Engineer: The target is the anti-sigma factor antagonist from Succinatimonas.

Target sequence: MKITPENFEKYTILTVEGRVDATTAETFYTQTAEFLEKDNKPLLLDFSNLEYISSAGLRSVLKIAKNCQTKHLFFACFALQKPVADVFKFSGFNTIIKIFADKDSAIASLTC

Starting minibinder: MTKEEKKEELERLKPPLQKLIKKFLSTTNEEAEKVEEELGELLIKYLLELKEYFGGDFPFFIV

In silico complex, binder last:
Amino acid sequence: MKITPENFEKYTILTVEGRVDATTAETFYTQTAEFLEKDNKPLLLDFSNLEYISSAGLRSVLKIAKNCQTKHLFFACFALQKPVADVFKFSGFNTIIKIFADKDSAIASLTC
Amino acid sequence: MTKEEKKEELERLKPPLQKLIKKFLSTTNEEAEKVEEELGELLIKYLLELKEYFGGDFPFFIV
């Protein structure tokens, strides 16, 4: 699992690559929380290279969402591959976590 | 379990799962840890049922 940050003036994009499972979910959460703590900015997760997410990974996404909500920061995920998108859809996570089809759509949602 | 019975179990588990997710997101006190634990248990159960409903080809694993 690899996380690549892109830090912009008004938001941060974290690109998440590989697998978020029981062995990587804690690292995923702690690294993301560090960026939120350093930068008090809207957070977008680029899932275009995320191949797999487990229950532990989904819990980490929810912990990140809660952290952002507590800080009154916008949080969204975008570009989910079909298998991951299906998990979000069938579990109903897509009704709770903001999901966008692509980067441009996610950035456009920040228009205020 | 038949496919219809698995579908019924998924429909039974989904509303309480979504309720726990919303509770977790709104809980800011010392109970947040207990709510997270309950959410984790139900999420694992739900995803196991979801995997069985779609068969072994579903790419999602519990761990």

Analyst: All structures and outcomes here are computed, with each verdict resting on a predicted interface score rather than a measurement.

Engineer: The first design is L43Y. Binder Leu43, in helix 2, rests against the target's Ser55, Leu58 and Phe93. What does tyrosine do?

Analyst: It is far inferior by the score, so the start remains our reference. No reliable binding arrangement is predicted. A large ring with a polar tip probably fits poorly in this mostly hydrophobic spot.

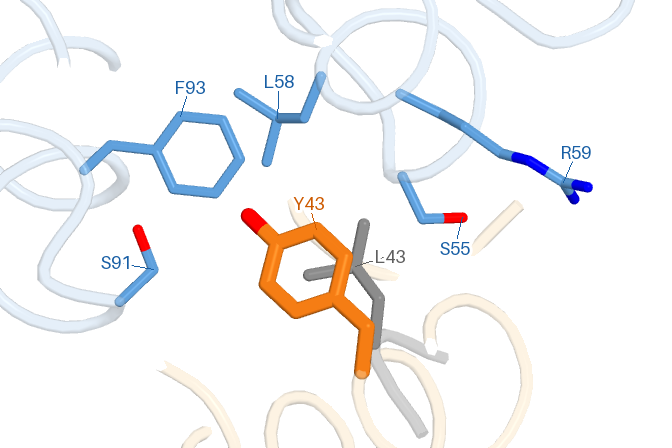
L43Y near target Ser55, Leu58 and Phe93, with the old side chain gray, the new one orange and target residues blue. In every panel, a dashed line is a polar contact in that particular model; only those that persist from model to model count as bonds in the text.

Engineer: What about K14F, in helix 1? The lysine only grazes the target from Lys89 to Gly92.

Analyst: This design is superior by the score and becomes the reference. Phe14 lies against target Ser91 and Gly92, and binder Gln18 gains a hydrogen bond to the Ser91 backbone. Such small residues likely leave a surface that a flat ring can cover.

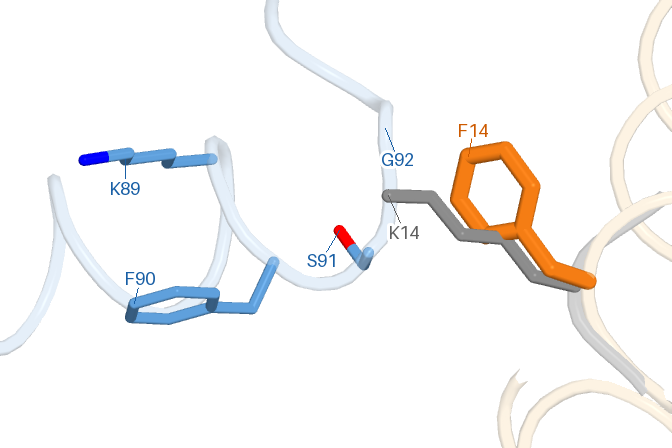
K14F beside target Lys89, Phe90, Ser91 and Gly92.

Engineer: And F14S, replacing that ring over Ser91 and Gly92?

Analyst: The score rates it inferior. Serine makes no lasting target contact, and the Gln18 hydrogen bond disappears. It seems too short to cover the patch, so Phe14 stays.

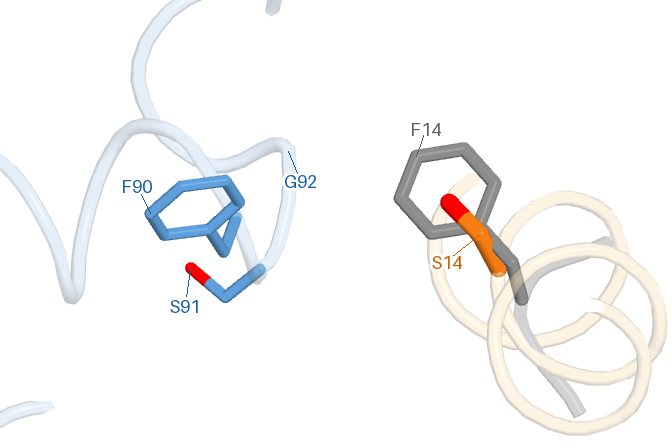
F14S with target Phe90, Ser91 and Gly92.

Engineer: How about I62T, in the binder's tail? Ile62 hydrogen-bonds through its backbone to target Ser55.

Analyst: The score is about level, and the swap isn't kept. Thr62 makes a backbone hydrogen bond to target Tyr52 instead. Since both contacts use the main chain, the side chain may matter little.

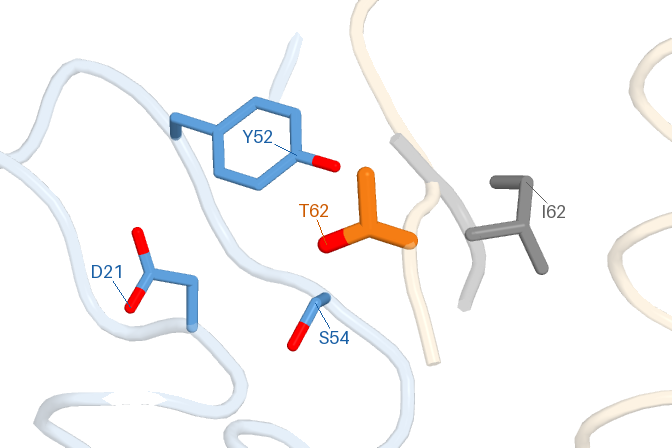
I62T near target Asp21, Tyr52 and Ser54, with the old binder overlaid on the new pose.

Engineer: Binder Tyr46, in helix 2, touches target Ser91 and hydrogen-bonds to the backbone of Phe90. What happens with Y46H?

Analyst: It comes out inferior by the score, and Tyr46 stays. Histidine keeps both interactions, and binder Gln18 and Lys22 even gain contacts, so the contacts don't explain the drop. Perhaps the smaller, more polar ring suits this surface less.

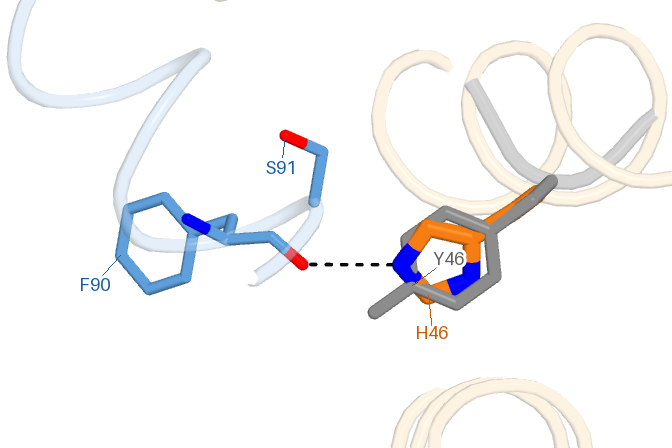
Y46H next to target Phe90 and Ser91.

Engineer: What does L43A do, where leucine meets target Ser55, Leu58 and Phe93?

Analyst: The design is far inferior by the score, with no dependable complex predicted. Alanine probably leaves a hollow. With tyrosine also faring badly, the site appears to need a nonpolar side chain of about leucine's size.

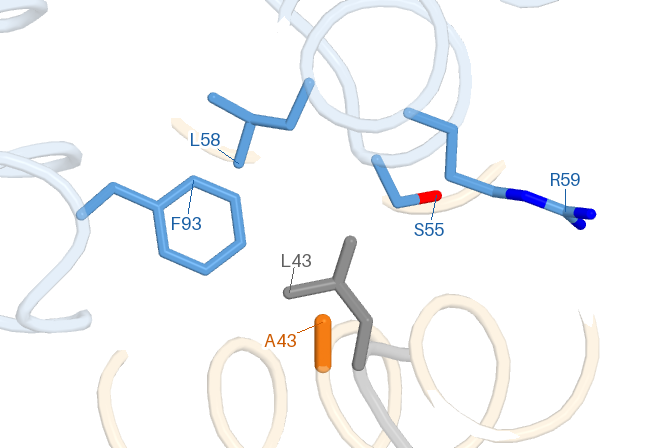
L43A amid target Ser55, Leu58, Arg59 and Phe93.

Engineer: And L39Q? This helix 2 leucine just brushes target Leu62.

Analyst: The score hardly moves, so the reference stands. Gln39 lies against Leu62, while binder Leu25 trades target Ala65 for Leu62. Position 39 may be peripheral enough to accept a polar tip.

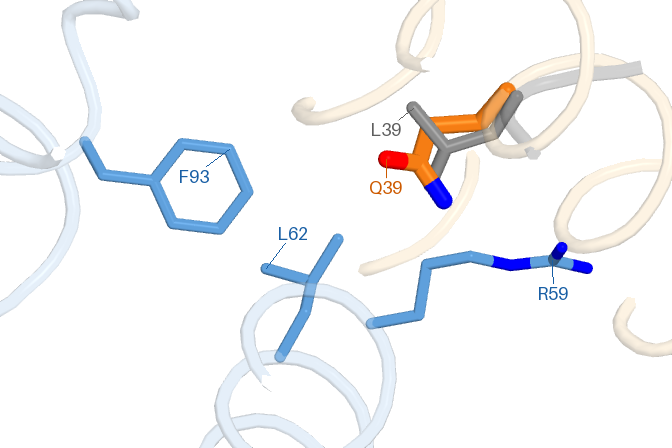
L39Q near target Arg59, Leu62 and Phe93.

Engineer: What about F14I, where the binder's phenylalanine covers Ser91 and Gly92?

Analyst: Isoleucine is inferior by the score and is dropped. It only skims target Phe90, and hydrogen bonds from binder Gln18 and Leu25 are lost. Being hydrophobic is apparently not enough here, and the ring's reach and flat face probably matter.

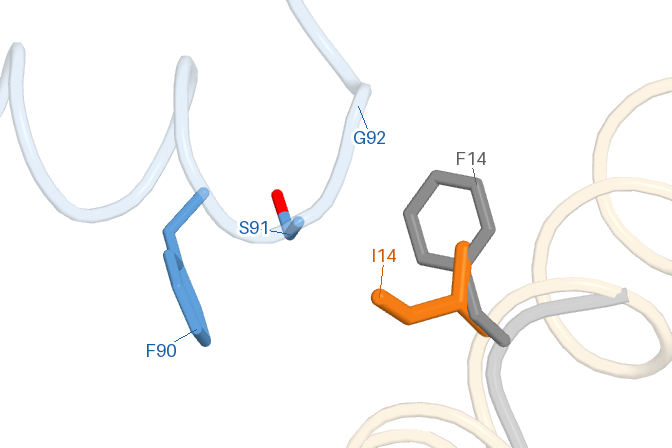
F14I beside target Phe90, Ser91 and Gly92.

Engineer: Binder Ile21, in helix 1, sits against target Leu62, Phe93 and Ile96. How does I21W fare?

Analyst: By the score it is inferior, so Ile21 stays. Tryptophan keeps all three partners and adds a hydrogen bond to the target's Ser91 backbone, but binder Leu43 loses Phe93. The bulky ring may crowd a hydrophobic patch that both helices share.

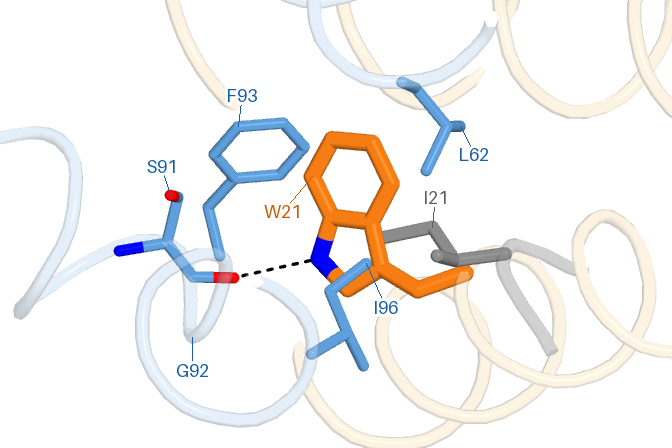
I21W among target Leu62, Ser91, Gly92, Phe93 and Ile96.

Engineer: Now L25K, E36K and L47F together. Leu25 touches target Ala65 and Lys66, with backbone hydrogen bonds to Lys66 and Gln69. Glu36 forms a salt bridge with target Arg59 and touches Lys63, while Leu47 meets Ser55 and Leu58. What results?

Analyst: A far inferior design by the score, with no trustworthy placement on the target. Two new lysines where the target presents Arg59, Lys63 and Lys66 could cause repulsion, and Phe47 could be too bulky. No single swap can be blamed, and none is kept.

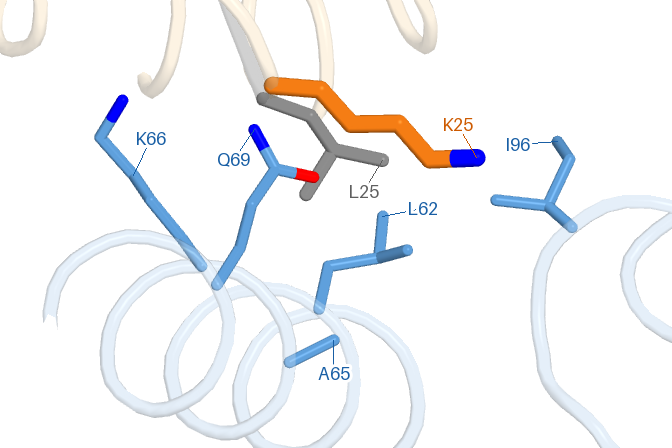
L25K near target Leu62, Ala65, Lys66, Gln69 and Ile96, with the variant overlaid on the earlier pose.

Engineer: What about Y46F, E49A and F60E? Tyr46 contacts target Phe90 and Ser91, Glu49 in helix 2 has no steady partner, and Phe60 in the tail touches target Tyr52 and Pro83.

Analyst: The score is essentially unchanged, and so is the reference. Phe46 lies against Phe90 and Ser91 without the hydrogen bond, Ala49 stays clear of the target, and Glu60 only grazes Tyr52. The lost contacts may be dispensable, or gains and losses may cancel.

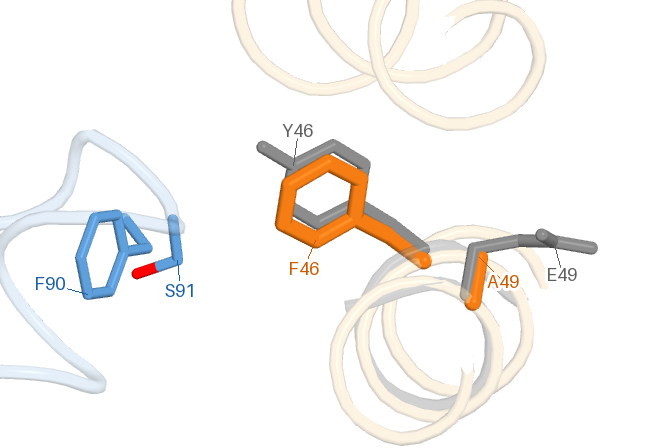
Y46F and E49A, with target Phe90 and Ser91.

Engineer: And F14K, I21A and F54I? Phe14 covers target Ser91 and Gly92, Ile21 meets Leu62, Phe93 and Ile96, and Phe54 in helix 2 touches Phe90.

Analyst: That combination is inferior by the score and is set aside. Lys14 makes only glancing contact, Ala21 retains just Phe93, and Ile54 still reaches Phe90. Reduced hydrophobic coverage is a plausible cause. Lysine at 14 already trails phenylalanine on its own, but the share of each swap is unknown.

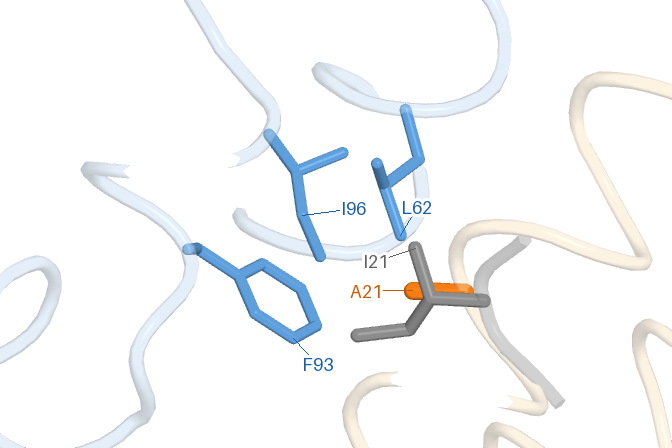
I21A facing target Leu62, Phe93 and Ile96.

Engineer: How about I44M? This helix 2 isoleucine is only just in contact with target Ser55.

Analyst: It ties with the reference, more or less, and isn't adopted. Methionine makes the same faint contact, suggesting that this position lies at the rim of the interface.

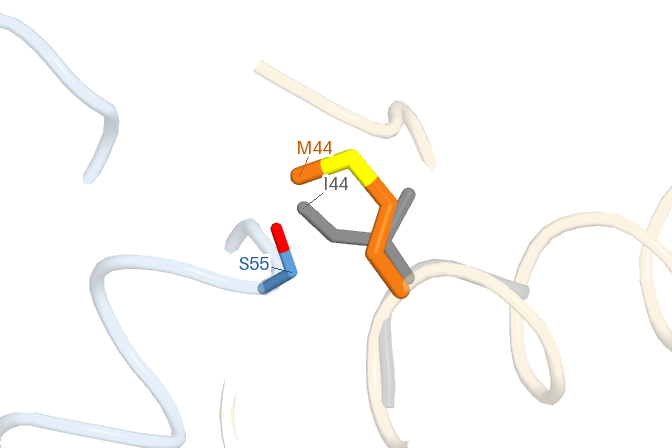
I44M beside target Ser55.

Engineer: Next come P16K, L47A and V63N. Pro16 in helix 1 has no steady target contact, Leu47 touches target Ser55 and Leu58, and the terminal Val63 brushes Tyr52 and Ser55. What do they do?

Analyst: The score ranks this design superior, and all three enter the reference. Lys16 stays off the target, Ala47 just skims Ser55, and Asn63 makes a backbone hydrogen bond to Tyr52. Binder Leu43 shifts from Ser55 to target Arg59, against which Glu36 now also rests. Removing proline may steady helix 1, or alanine may let helix 2 settle, but the credit can't be divided.

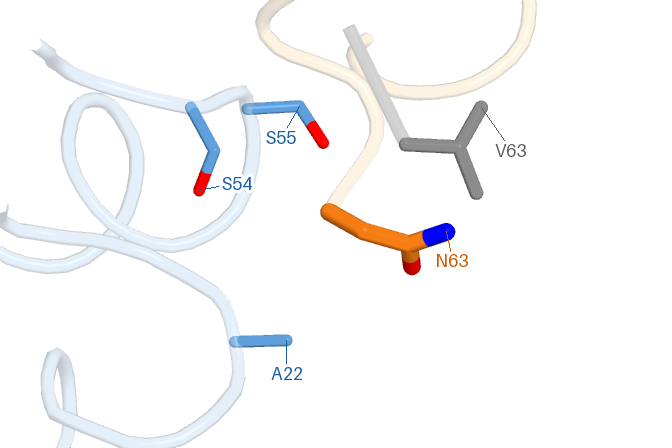
V63N near target Ala22, Ser54 and Ser55.

Engineer: What about E49A alone? Binder Glu49 still has no steady partner on the target.

Analyst: It is superior by the score and is carried forward. Alanine makes no steady contact either, so contacts offer no explanation. Its tendency to form helices might help. The earlier level result with this swap involves other swaps and a different reference.

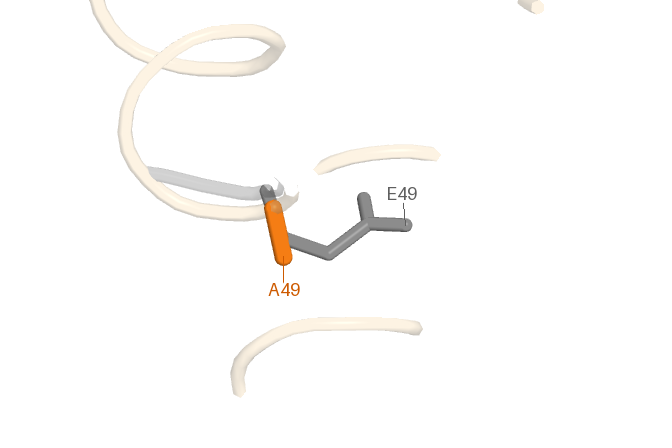
E49A, with no target residue close enough to be drawn.

Engineer: Consider F24M, A32Q and P59I. Phe24 in helix 1 lies against target Leu62, Lys63 and Lys66, with a backbone hydrogen bond to Lys66. Ala32 in helix 2 grazes Lys66, and Pro59 in the tail touches target Pro83. How do they fare?

Analyst: Together they are far inferior by the score, and the reference holds. Met24 keeps the same partners, Gln32 hydrogen-bonds to Lys66, and Ile59 only brushes target Tyr52. Binder Glu36 loses its contacts with target Arg59 and Lys63, including the Arg59 salt bridge. That may contribute, though no swap is isolated.

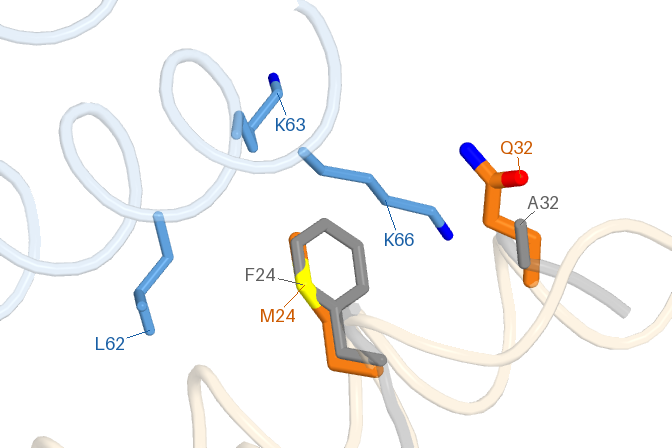
F24M and A32Q with target Leu62, Lys63 and Lys66.

Engineer: And F54H, where the binder's phenylalanine meets target Phe90?

Analyst: Histidine is inferior by the score, so Phe54 stays. It still touches Phe90, but binder Phe60 loses target Ser54. A polar ring is probably a poorer partner for the nonpolar Phe90.

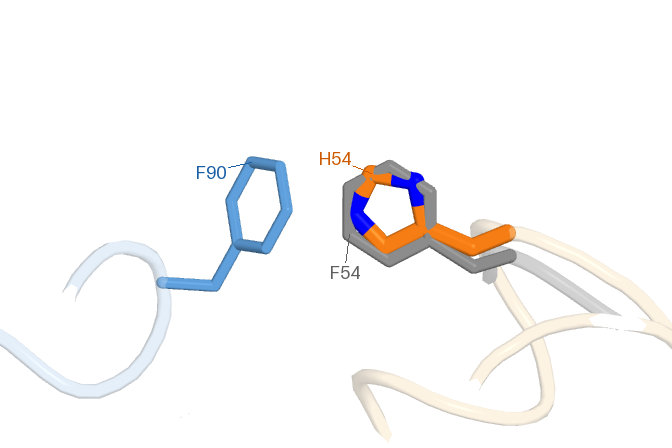
F54H against target Phe90.

Engineer: What about K3R, Y46F and F58Y? Lys3 in helix 1 has no steady target contact, Tyr46 touches target Ser91 and hydrogen-bonds to Phe90's backbone, and Phe58 in the tail rests on Phe90.

Analyst: The score stays about even, and none is kept. Arg3 remains off the target, Phe46 touches Phe90 and Ser91, and Tyr58 only skims target Asp86. Binder Pro59 and Phe60 also lose contacts. This again hints that the Tyr46 hydroxyl and some tail contacts are optional.

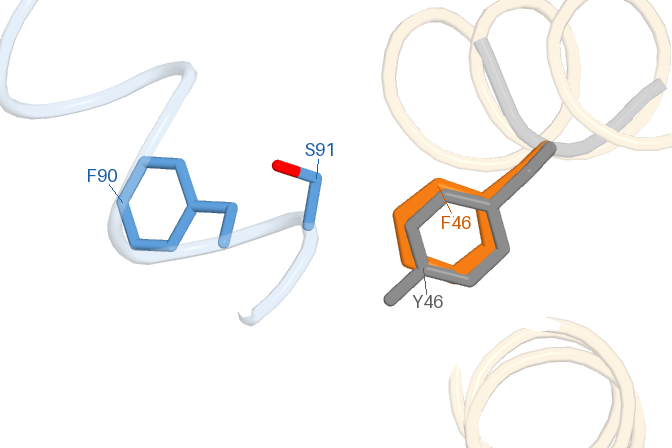
Y46F beside target Phe90 and Ser91.

Engineer: Which design is best overall?

Analyst: The one carrying K14F, P16K, L47A, E49A and V63N. It is far superior to the start by the score, and its interface is predicted with confidence.

Final sequence: MTKEEKKEELERLFPKLQKLIKKFLSTTNEEAEKVEEELGELLIKYALALKEYFGGDFPFFIN

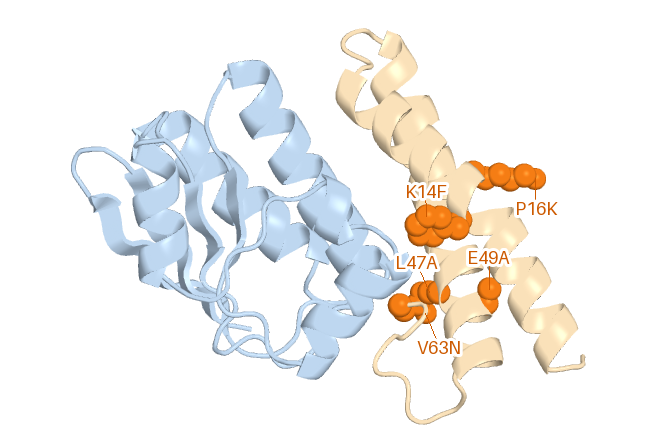
The whole final complex, with the target pale blue, the binder pale orange and side chains that differ from the start as orange spheres.

Engineer: So what does this target want from a binder?

Analyst: The predictions favor well-fitted hydrophobic side chains on the target patch around Leu62, Phe93 and Ile96. That means leucine at binder position 43 and isoleucine at 21, flanked by Phe24 and Leu25. They also favor aromatic rings along target Phe90 to Gly92, with phenylalanine at binder positions 14 and 54, and tyrosine or possibly phenylalanine at 46.

Binder Glu36 and Glu37 complement the target's positive charge around Arg59 and Lys63, though neither is tested alone. The tail adds backbone hydrogen bonds to target Ser55 and Ala22. Binder positions 39, 44 and 62 look tolerant, and alanine is favored at 49 without a steady contact.

The predictions argue against much larger or smaller residues at 43, tryptophan at 21, histidine at 46 or 54, and giving up the ring at 14. More tentatively, they discourage placing lysines opposite the target's own lysines and arginine.